Design review of a minibinder against an acetyltransferase

The target is an acetyltransferase from Labilithrix luteola.

Target sequence: MLRDCDAVGEGVLLVGRPQITNGGRIEIGDGFAMSASPVRSHFEARSGGRIVVGNNVRISYGASVFAHELIEIGDNTVVGPMAMLLDVDFHEVKSRETMGEPRPIRIGKNVHIGAGVVILRGAVIGDGAHIAANSVVGRAVPPGARAAGVPARPLAPSP

Starting binder sequence: MKKKLTHIEYLELNLKIVYKAPKEFPDESPEELSSITMSALLLLNMHFGGGNVSEAEIKKRIKEKGFSEKTAAFILEIFRLFQ

Here is the predicted structure of the unmutated complex.
């Protein structure tokens, strides 16, 4: 249920029971889709944290968005299965301490985030970029670029 | 049966998988590394997400899926770290 969000647009589609934990601010546009089947997806905004989602965004099963400051996801972006977006460096689950300074994650419009991708604090992903499965993104990815690897690097354009 | 993973525990498990796989398999192709990583992410999260902590049960699931020896060994290694 998206009742715990601060704003939700029209035309929402939920599959399964996504987990929403809103200790800060969560705003979602129109046409949002989020799946929790077969693995539960999560949105969590800690105190002072914000998650801002544009229109027609799709969150695949098992994806996790964990915000201490700000995570923005632009219109028409697809977040692949099991992807993880974390705007803070994260070490110890049980410590409950913030691990390093949070830095915003800004994902543009029409971005494709592949399965199992990790997006780290401070990442800026330009409009139309494509992030290959199981990549780790900690830096800027230019608009329209394809990026892959651990850490992710822009790939050469196709001829 | 153990309790379901919290969001923090879920992230800890999955980050361990994503960071550990390339270190364990430094010479694998990107495609093979991705296959190993995704197999571990899916199987371990479905196993622990169901509240199961049985090693016998995860071995049974590994056999049912027909994973490669590399993938099977990696899944068991991560499972044992999170016992």
């Amino acid at each position: 249920m998206l009742r715990d969000c601060d704003a939700v647009g029209e035309g929402v589609l939920l599959v399964g029971r996504p987990q929403i934990t809103n200790g800060g601010r969560i705003e979602i546009g129109d046409g949002f889709a989020m799946s929790a089947s077969p693995v539960r997806s999560h949105f969590e905004a800690r105190s002072g944290g914000r998650i801002v989602v544009g229109n027609n965004v799709r969150i695949s099963y098992g994806a996790s968005v964990f915000a201490h400051e700000l995570i923005e996801i632009g219109d028409n972006t697809v977040v692949g299965p099991m992807a993880m977006l974390l705007d803070v460096d994260f070490h110890e689950v049980k410590s409950r301490e913030t691990m390093g300074e949070p830095r915003p994650i800004r994902i543009g419009k029409n971005v494709h985030i592949g399965a199992g991708v990790v997006i780290l604090r401070g990442a800026v992903i330009g409009d139309g970029a494509h992030i290959a499965a199981n990549s780790v993104v900690g830096r800027a990815v230019p608009p329209g670029a394809r990026a892959a690897g651990v850490p992710a690097r822009p790939l050469a354009p196709s001829p | 049966m153990k309790k379901k993973l919290t969001h923090i525990e879920y992230l800890e498990l999955n980050l361990k998988i994503v960071y550990k796989a390339p270190k364990e398999f430094p010479d694998e192709s990107p495609e093979e590394l991705s296959s190993i990583t995704m197999s571990a992410l899916l199987l371990l999260n479905m196993h622990f997400g169901g509240g199961n902590v049985s090693e016998a049960e995860i071995k049974k699931r590994i056999k049912e899926k027909g994973f490669s020896e590399k993938t099977a060994a990696f899944i068991l290694e991560i499972f044992r770290l999170f016992q």

Every structure here is a prediction, and every binding outcome is computed from those structures rather than measured.

In round 1, if Leu11 to Lys is introduced into the binder, predicted binding weakens greatly. Leu11, on the binder's first helix, rests against target Phe66, Met84, Leu86 and Phe90. Lysine reaches the same residues, but probably pays heavily for bringing a charge into so hydrophobic a patch. Binder His7 and Tyr10 also lose hydrogen bonds. The starting design remains the parent sequence, the one on which new mutations are made.

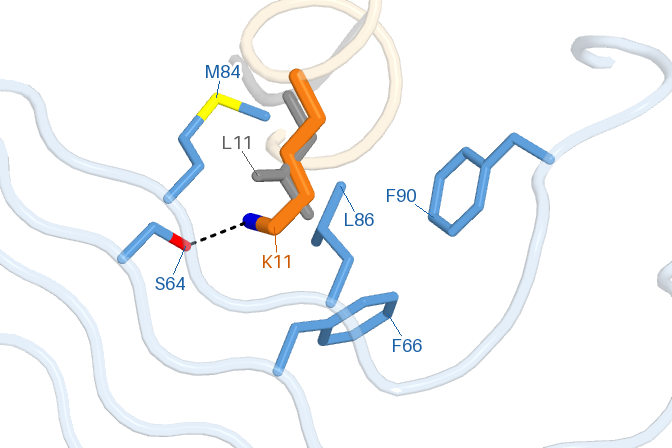
Leu11 to Lys near target Phe66, Met84, Leu86 and Phe90, with the old side chain gray, the new one orange and target residues blue. Each close-up shows one of several predicted models, with close polar atoms joined by dashes; only those that persist from model to model count as bonds in the text.

Round 2 pairs Met38 to Val with Leu41 to Thr on the second helix, and the thing to know is that they weaken the predicted interaction. Met38 spans target Met82, Ala115 and Asn134, whereas valine only grazes Asn134. Thr41 keeps the leucine's contact with target Met82. Lost reach at position 38 is a plausible cause, though the pairing leaves that unproven. Neither mutation is kept.

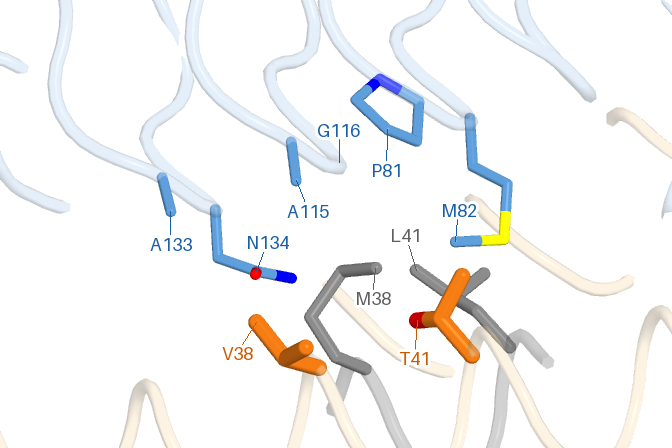
Met38 to Val and Leu41 to Thr, with target Met82, Ala115 and Asn134.

Carrying Leu41 to Ala in round 3, the binder forms a predicted interaction that roughly matches that of the parent sequence. Alanine gives up nearly all of the leucine's contact with target Met82, so that contact seems to contribute little. This adds to the suspicion that valine was the costly change in round 2. The parent sequence stands.

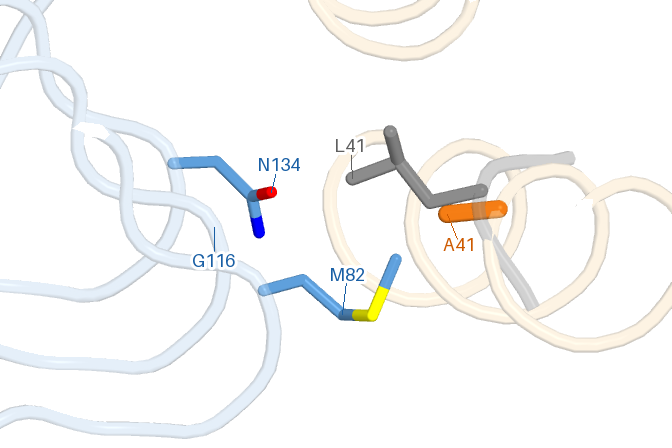
Leu41 to Ala, with target Met82, Gly116 and Asn134.

Introduce Tyr10 to Phe and Val18 to Arg, as round 4 does, and what you get is a large decline in predicted binding. Without its hydroxyl, position 10 loses a hydrogen bond to the backbone of target Gly62, along with contacts to Ser64 and Met82. Arg18 leaves the valine's partner, target Val118, and hydrogen bonds to Asn134 and the backbones of Met82 and Gly116. Those bonds may not repay the cost of crowding a large charged group into the interface, but either mutation could be responsible. Both are dropped.

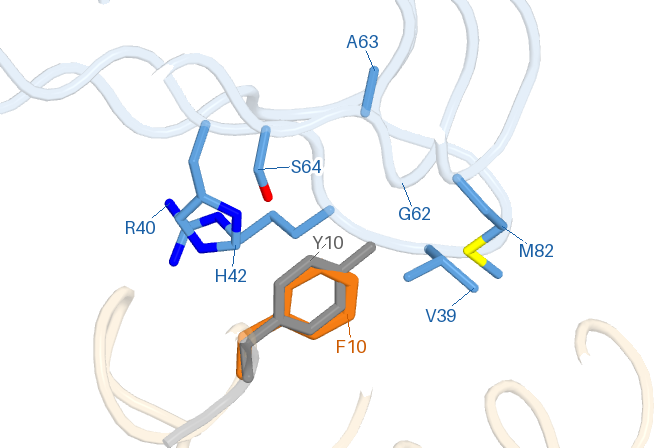
Tyr10 to Phe, with target Val39, His42, Gly62, Ser64 and Met82.

Against the target, round 5's Tyr10 to Pro and Leu42 to Met make for a worse predicted binder. The tyrosine lies across target Val39, His42, Gly62, Ser64 and Met82, while proline hardly reaches His42 and, lacking a backbone NH, may also strain the helix. Met42 keeps the leucine's contact with target Tyr61 and adds Met82. Proline looks the likelier culprit, and the pair is discarded.

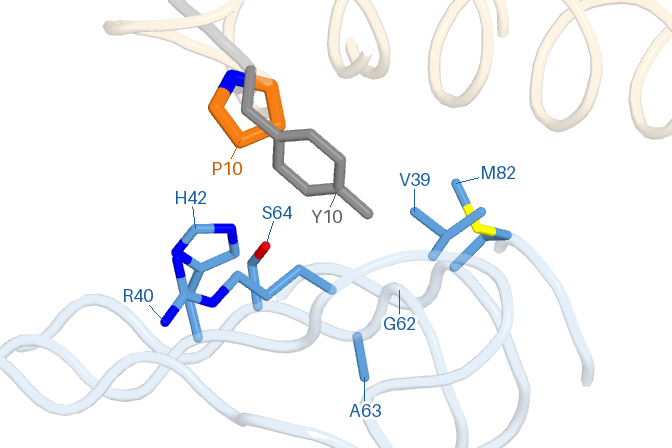
Tyr10 to Pro, with target Val39, His42, Gly62, Ser64 and Met82.

If Leu15 to Glu is introduced in round 6, binding is predicted to weaken. Leu15 sits one helical turn from Leu11 and touches target Met84, Leu86, Phe90 and Val118. Glutamate retains only Phe90, presumably because a carboxylate is better off in water than against this nonpolar surface. Leucine stays.

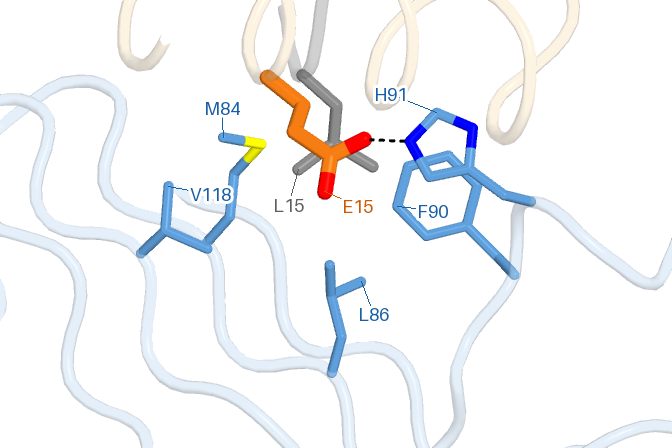
Leu15 to Glu, with target Met84, Leu86, Phe90 and Val118.

The thing to know about round 7, Glu9 to Ser with Leu42 to Val, is that it leaves the predicted interaction about where it was. Position 9 has no lasting contact with the target in either form, and position 42 trades target Tyr61 for Met82. Binder Tyr10 loses its hydrogen bond to target Gly62 with no evident penalty, which suggests that bond is dispensable. The parent sequence is unchanged.

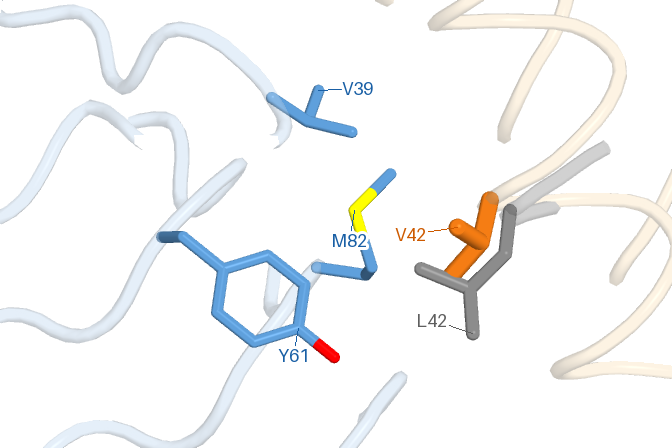
Leu42 to Val, with target Val39, Tyr61 and Met82.

Carrying Leu15 to Val and Leu41 to Met in round 8, the binder is predicted to hold the target about as well as the parent sequence does. Of the leucine's partners, Val15 keeps only target Val118, while Met41 touches Met82 and extends to Gly116. Gains could be offsetting losses, but the comparison with glutamate suggests that position 15 tolerates shrinking better than it tolerates a negative charge. Neither mutation is adopted.

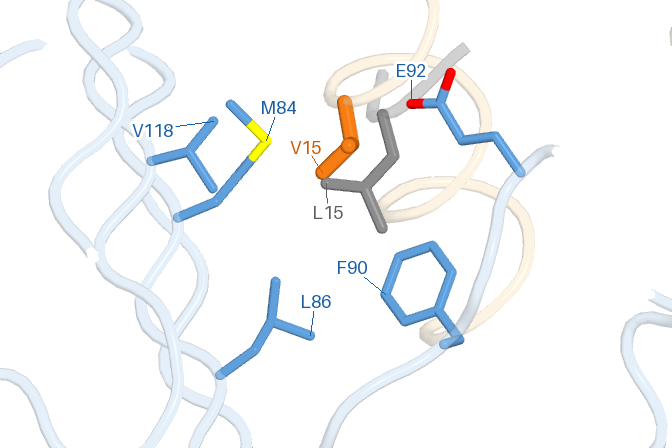
Leu15 to Val, with target Met84, Leu86, Phe90 and Val118.

Introduce Leu15 to Asp in round 9 and the result is a steep fall in predicted binding. The complex cannot be modelled with confidence, so the aspartate's contacts are unknown. Aspartate holds its charge closer to the backbone than glutamate does, and is less suited to helices, which may explain why it fares worse still at the position facing target Met84, Leu86, Phe90 and Val118. It is rejected.

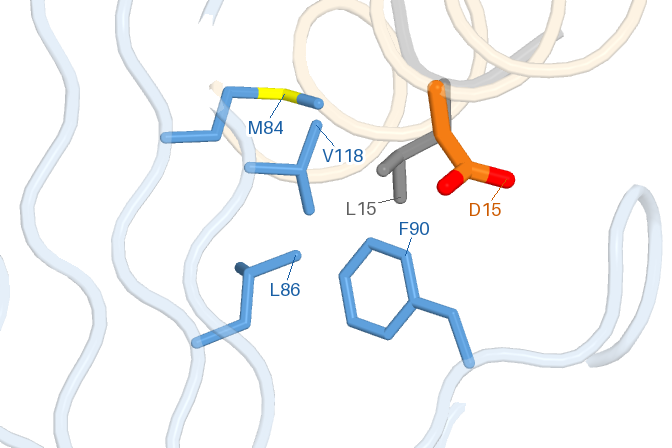
Leu15 to Asp, with target Met84, Leu86, Phe90 and Val118.

In round 10, Thr37 to Arg and Leu42 to Phe make for a poorer predicted binder. Arg37 exchanges the threonine's contact with target Asn134 for a hydrogen bond to the Gly116 backbone. Phe42 leaves target Tyr61 for Pro38, Val39 and Met82. Meanwhile binder Met38 loses target Ala115, and binder Asn45 loses target Met82. The bulkier side chains may be displacing their neighbors, though their effects cannot be separated. The parent sequence is retained.

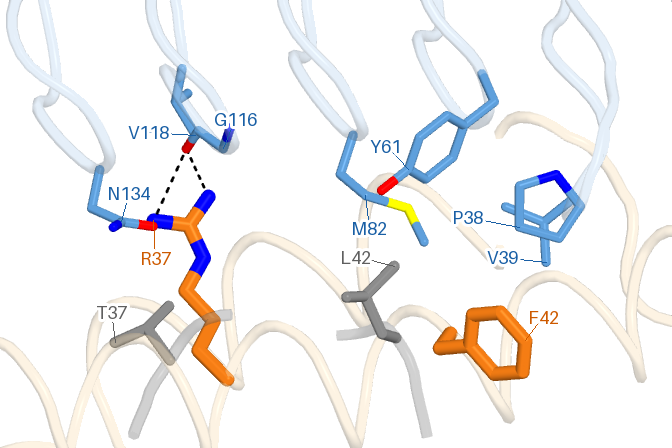
Thr37 to Arg and Leu42 to Phe, with target Pro38, Val39, Tyr61, Met82, Gly116 and Asn134.

If Leu11 to Ala and Leu15 to Phe are introduced together in round 11, predicted binding stays about the same. Ala11 still touches target Met84, Leu86 and Phe90 but loses Phe66. Phe15 keeps Phe90 and reaches Val136, giving up the leucine's other partners. The binder shifts, and its His7 swaps hydrogen bonds with target Glu44 and Ser64 for one with Arg46. The smaller and larger side chains may compensate for each other, so this does not show that alanine alone is harmless. The pair is not carried forward.

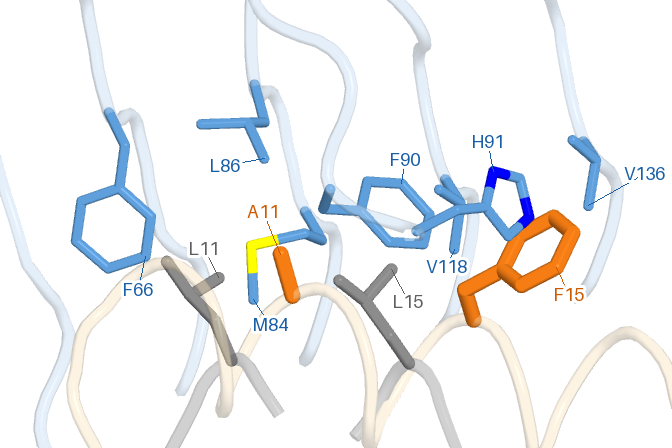
Leu11 to Ala and Leu15 to Phe, with target Phe66, Met84, Leu86, Phe90 and Val136.

The thing to know about Ile8 to Tyr, in round 12, is that it leaves the predicted interaction essentially alone. Isoleucine touches target Phe90 and Val93. Tyrosine keeps Phe90, replaces Val93 with Phe66 and Arg96, and hydrogen bonds to the Arg96 backbone. There is apparently room for a ring here, but the added contacts bring no clear gain, and Ile8 remains.

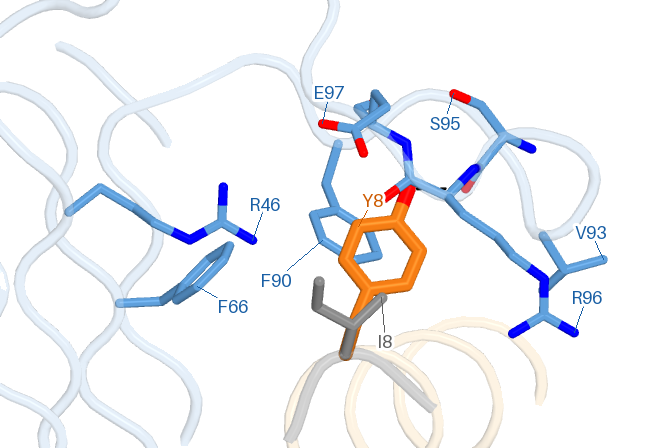
Ile8 to Tyr, with target Phe66, Phe90, Val93 and Arg96.

Carrying His7 to Phe and Glu12 to Lys in round 13, the binder forms a stronger predicted interaction than the parent sequence does. Phe7 gives up the histidine's hydrogen bonds to target Glu44 and Ser64, yet lies against both residues as well as His42 and Phe66. Glu12 only brushes target Phe90, whereas Lys12 forms a salt bridge with Glu97. A less polar ring may be easier to bury, and the charge reversal suits an acidic neighbor, but neither mutation can be credited alone. This design becomes the parent sequence.

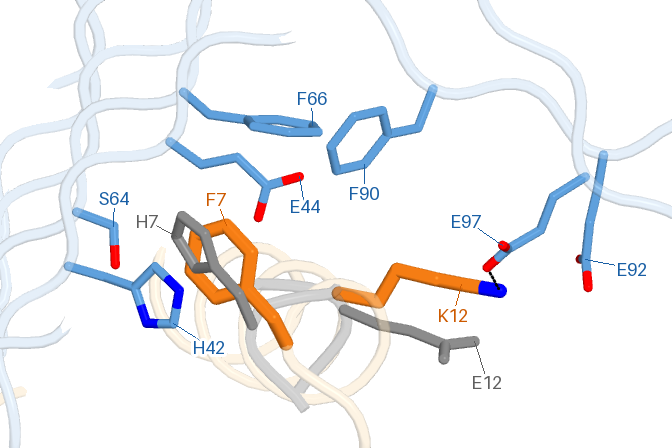
His7 to Phe and Glu12 to Lys, with target His42, Glu44, Ser64, Phe66 and Glu97.

Introduce Leu11 to Trp in round 14 and predicted binding declines. Tryptophan keeps target Met84, Leu86 and Phe90 but trades Phe66 for Val118. Binder Leu15 loses its hold on target Met84 and Leu86, and binder Phe7 loses target Glu44. The indole is probably too large to fit without disturbing its neighbors, so being hydrophobic is not enough here. Leu11 is kept.

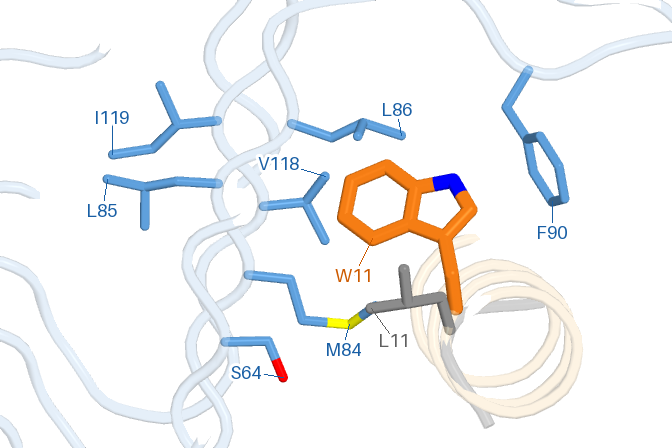
Leu11 to Trp, with target Met84, Leu86, Phe90 and Val118.

Against the target, Tyr19 to Trp in round 15 makes for a binder predicted to be much like the parent sequence. Tyr19 rests on target Val136 and Val150, while tryptophan finds no stable partner, and binder Pro22 also loses target Val150. These contacts seem to add little, since they disappear without a clear cost. The mutation is set aside.

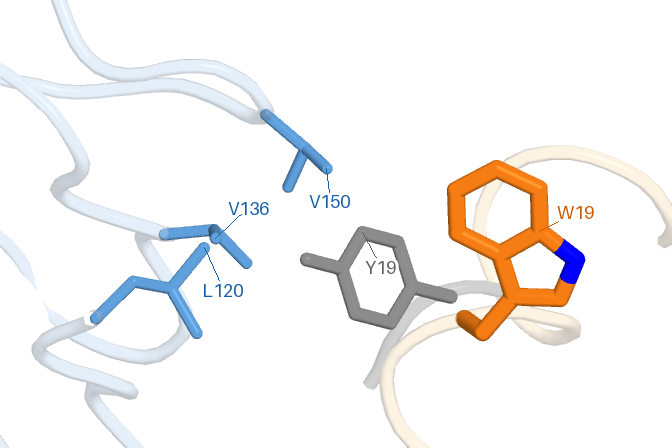
Tyr19 to Trp, with target Leu120, Val136 and Val150.

If Phe7 to Met and Tyr19 to Lys are introduced in round 16, binding is expected to weaken. Met7 keeps target His42, Glu44 and Phe66 but loses Ser64, and Lys19 makes no lasting contact. Binder Ile8 also loses target Phe66, and binder Leu15 loses target Met84. Tryptophan gave up the same position 19 contacts harmlessly, so the cause may be the lysine's charge, the methionine's flexibility or both. Neither is retained.

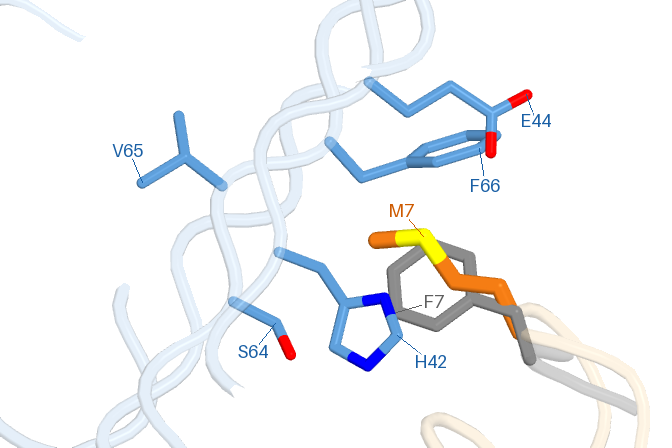
Phe7 to Met, with target His42, Glu44, Ser64 and Phe66.

The thing to know about Phe7 to Ile, in round 17, is that it hardly changes the predicted interaction. Isoleucine keeps target His42 but loses Glu44, Ser64 and Phe66. The contacts do not explain why this costs so little, and the result argues against a strict need for a ring at position 7. Phe7 stays in the parent sequence.

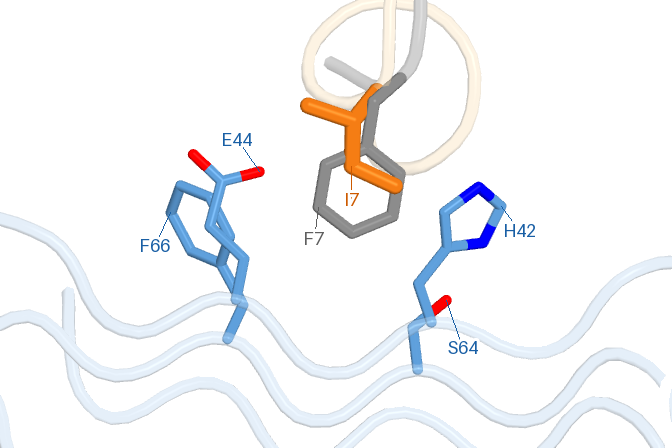
Phe7 to Ile, with target His42, Glu44, Ser64 and Phe66.

Carrying Met38 to Phe in round 18, the binder is predicted to bind more strongly than the parent sequence. Phenylalanine keeps the methionine's contacts with target Met82 and Ala115 and lets go of Asn134, which gains a backbone hydrogen bond with binder Ser34. A broad, rigid ring plausibly fills this spot better than a flexible chain, consistent with the short valine's loss of contact in round 2. The mutation is adopted.

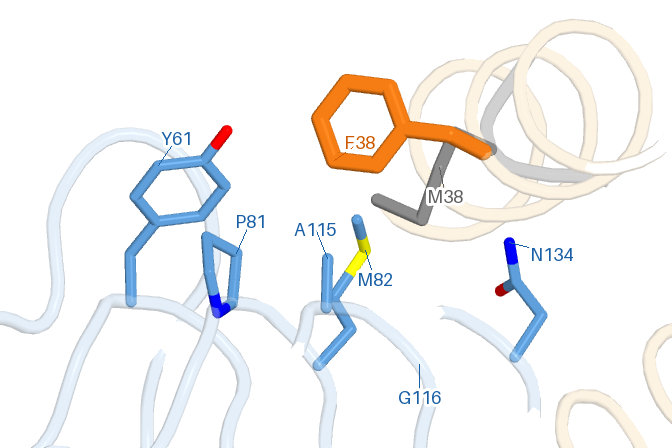
Met38 to Phe, with target Met82, Ala115 and Asn134.

The best design overall carries His7 to Phe, Glu12 to Lys and Met38 to Phe. Its interface is modelled with confidence, and its predicted binding is far better than that of the starting design.

Final binder sequence: MKKKLTFIEYLKLNLKIVYKAPKEFPDESPEELSSITFSALLLLNMHFGGGNVSEAEIKKRIKEKGFSEKTAAFILEIFRLFQ

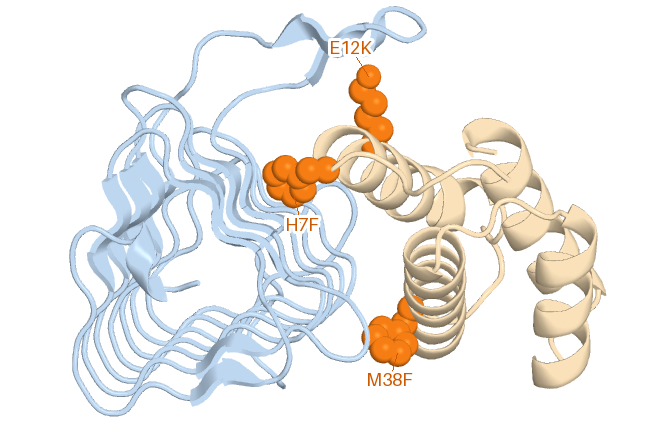
The whole final complex, with the target pale blue, the binder pale orange and the side chains that differ from the start as orange spheres.

On this target, the predictions favor nonpolar side chains at binder positions 11 and 15, covering the strand residues Phe66, Met84, Leu86 and Phe90 and the loop residue Val118. Leucine suits both. They disfavor lysine or tryptophan at 11 and acidic residues at 15. On the second helix, they favor phenylalanine at 38 against target Met82 and Ala115, the only gain traced to a single mutation, with binder Ser34 hydrogen bonding to target Asn134.

The predictions also favor phenylalanine or isoleucine at binder position 7, beside target His42, together with lysine at 12, although the lysine's salt bridge is not among the final model's contacts. Tyr10 and Val18 are best left in place, and arginine at 18 or 37 and proline at 10 deserve caution, though all of that evidence comes from paired mutations. Binder positions 8, 19 and 41 each accept a substitution with little predicted change. Extra hydrogen bonds are no reliable guide here, and the predictions lean toward well-fitted hydrophobic side chains with charges kept off the nonpolar patch.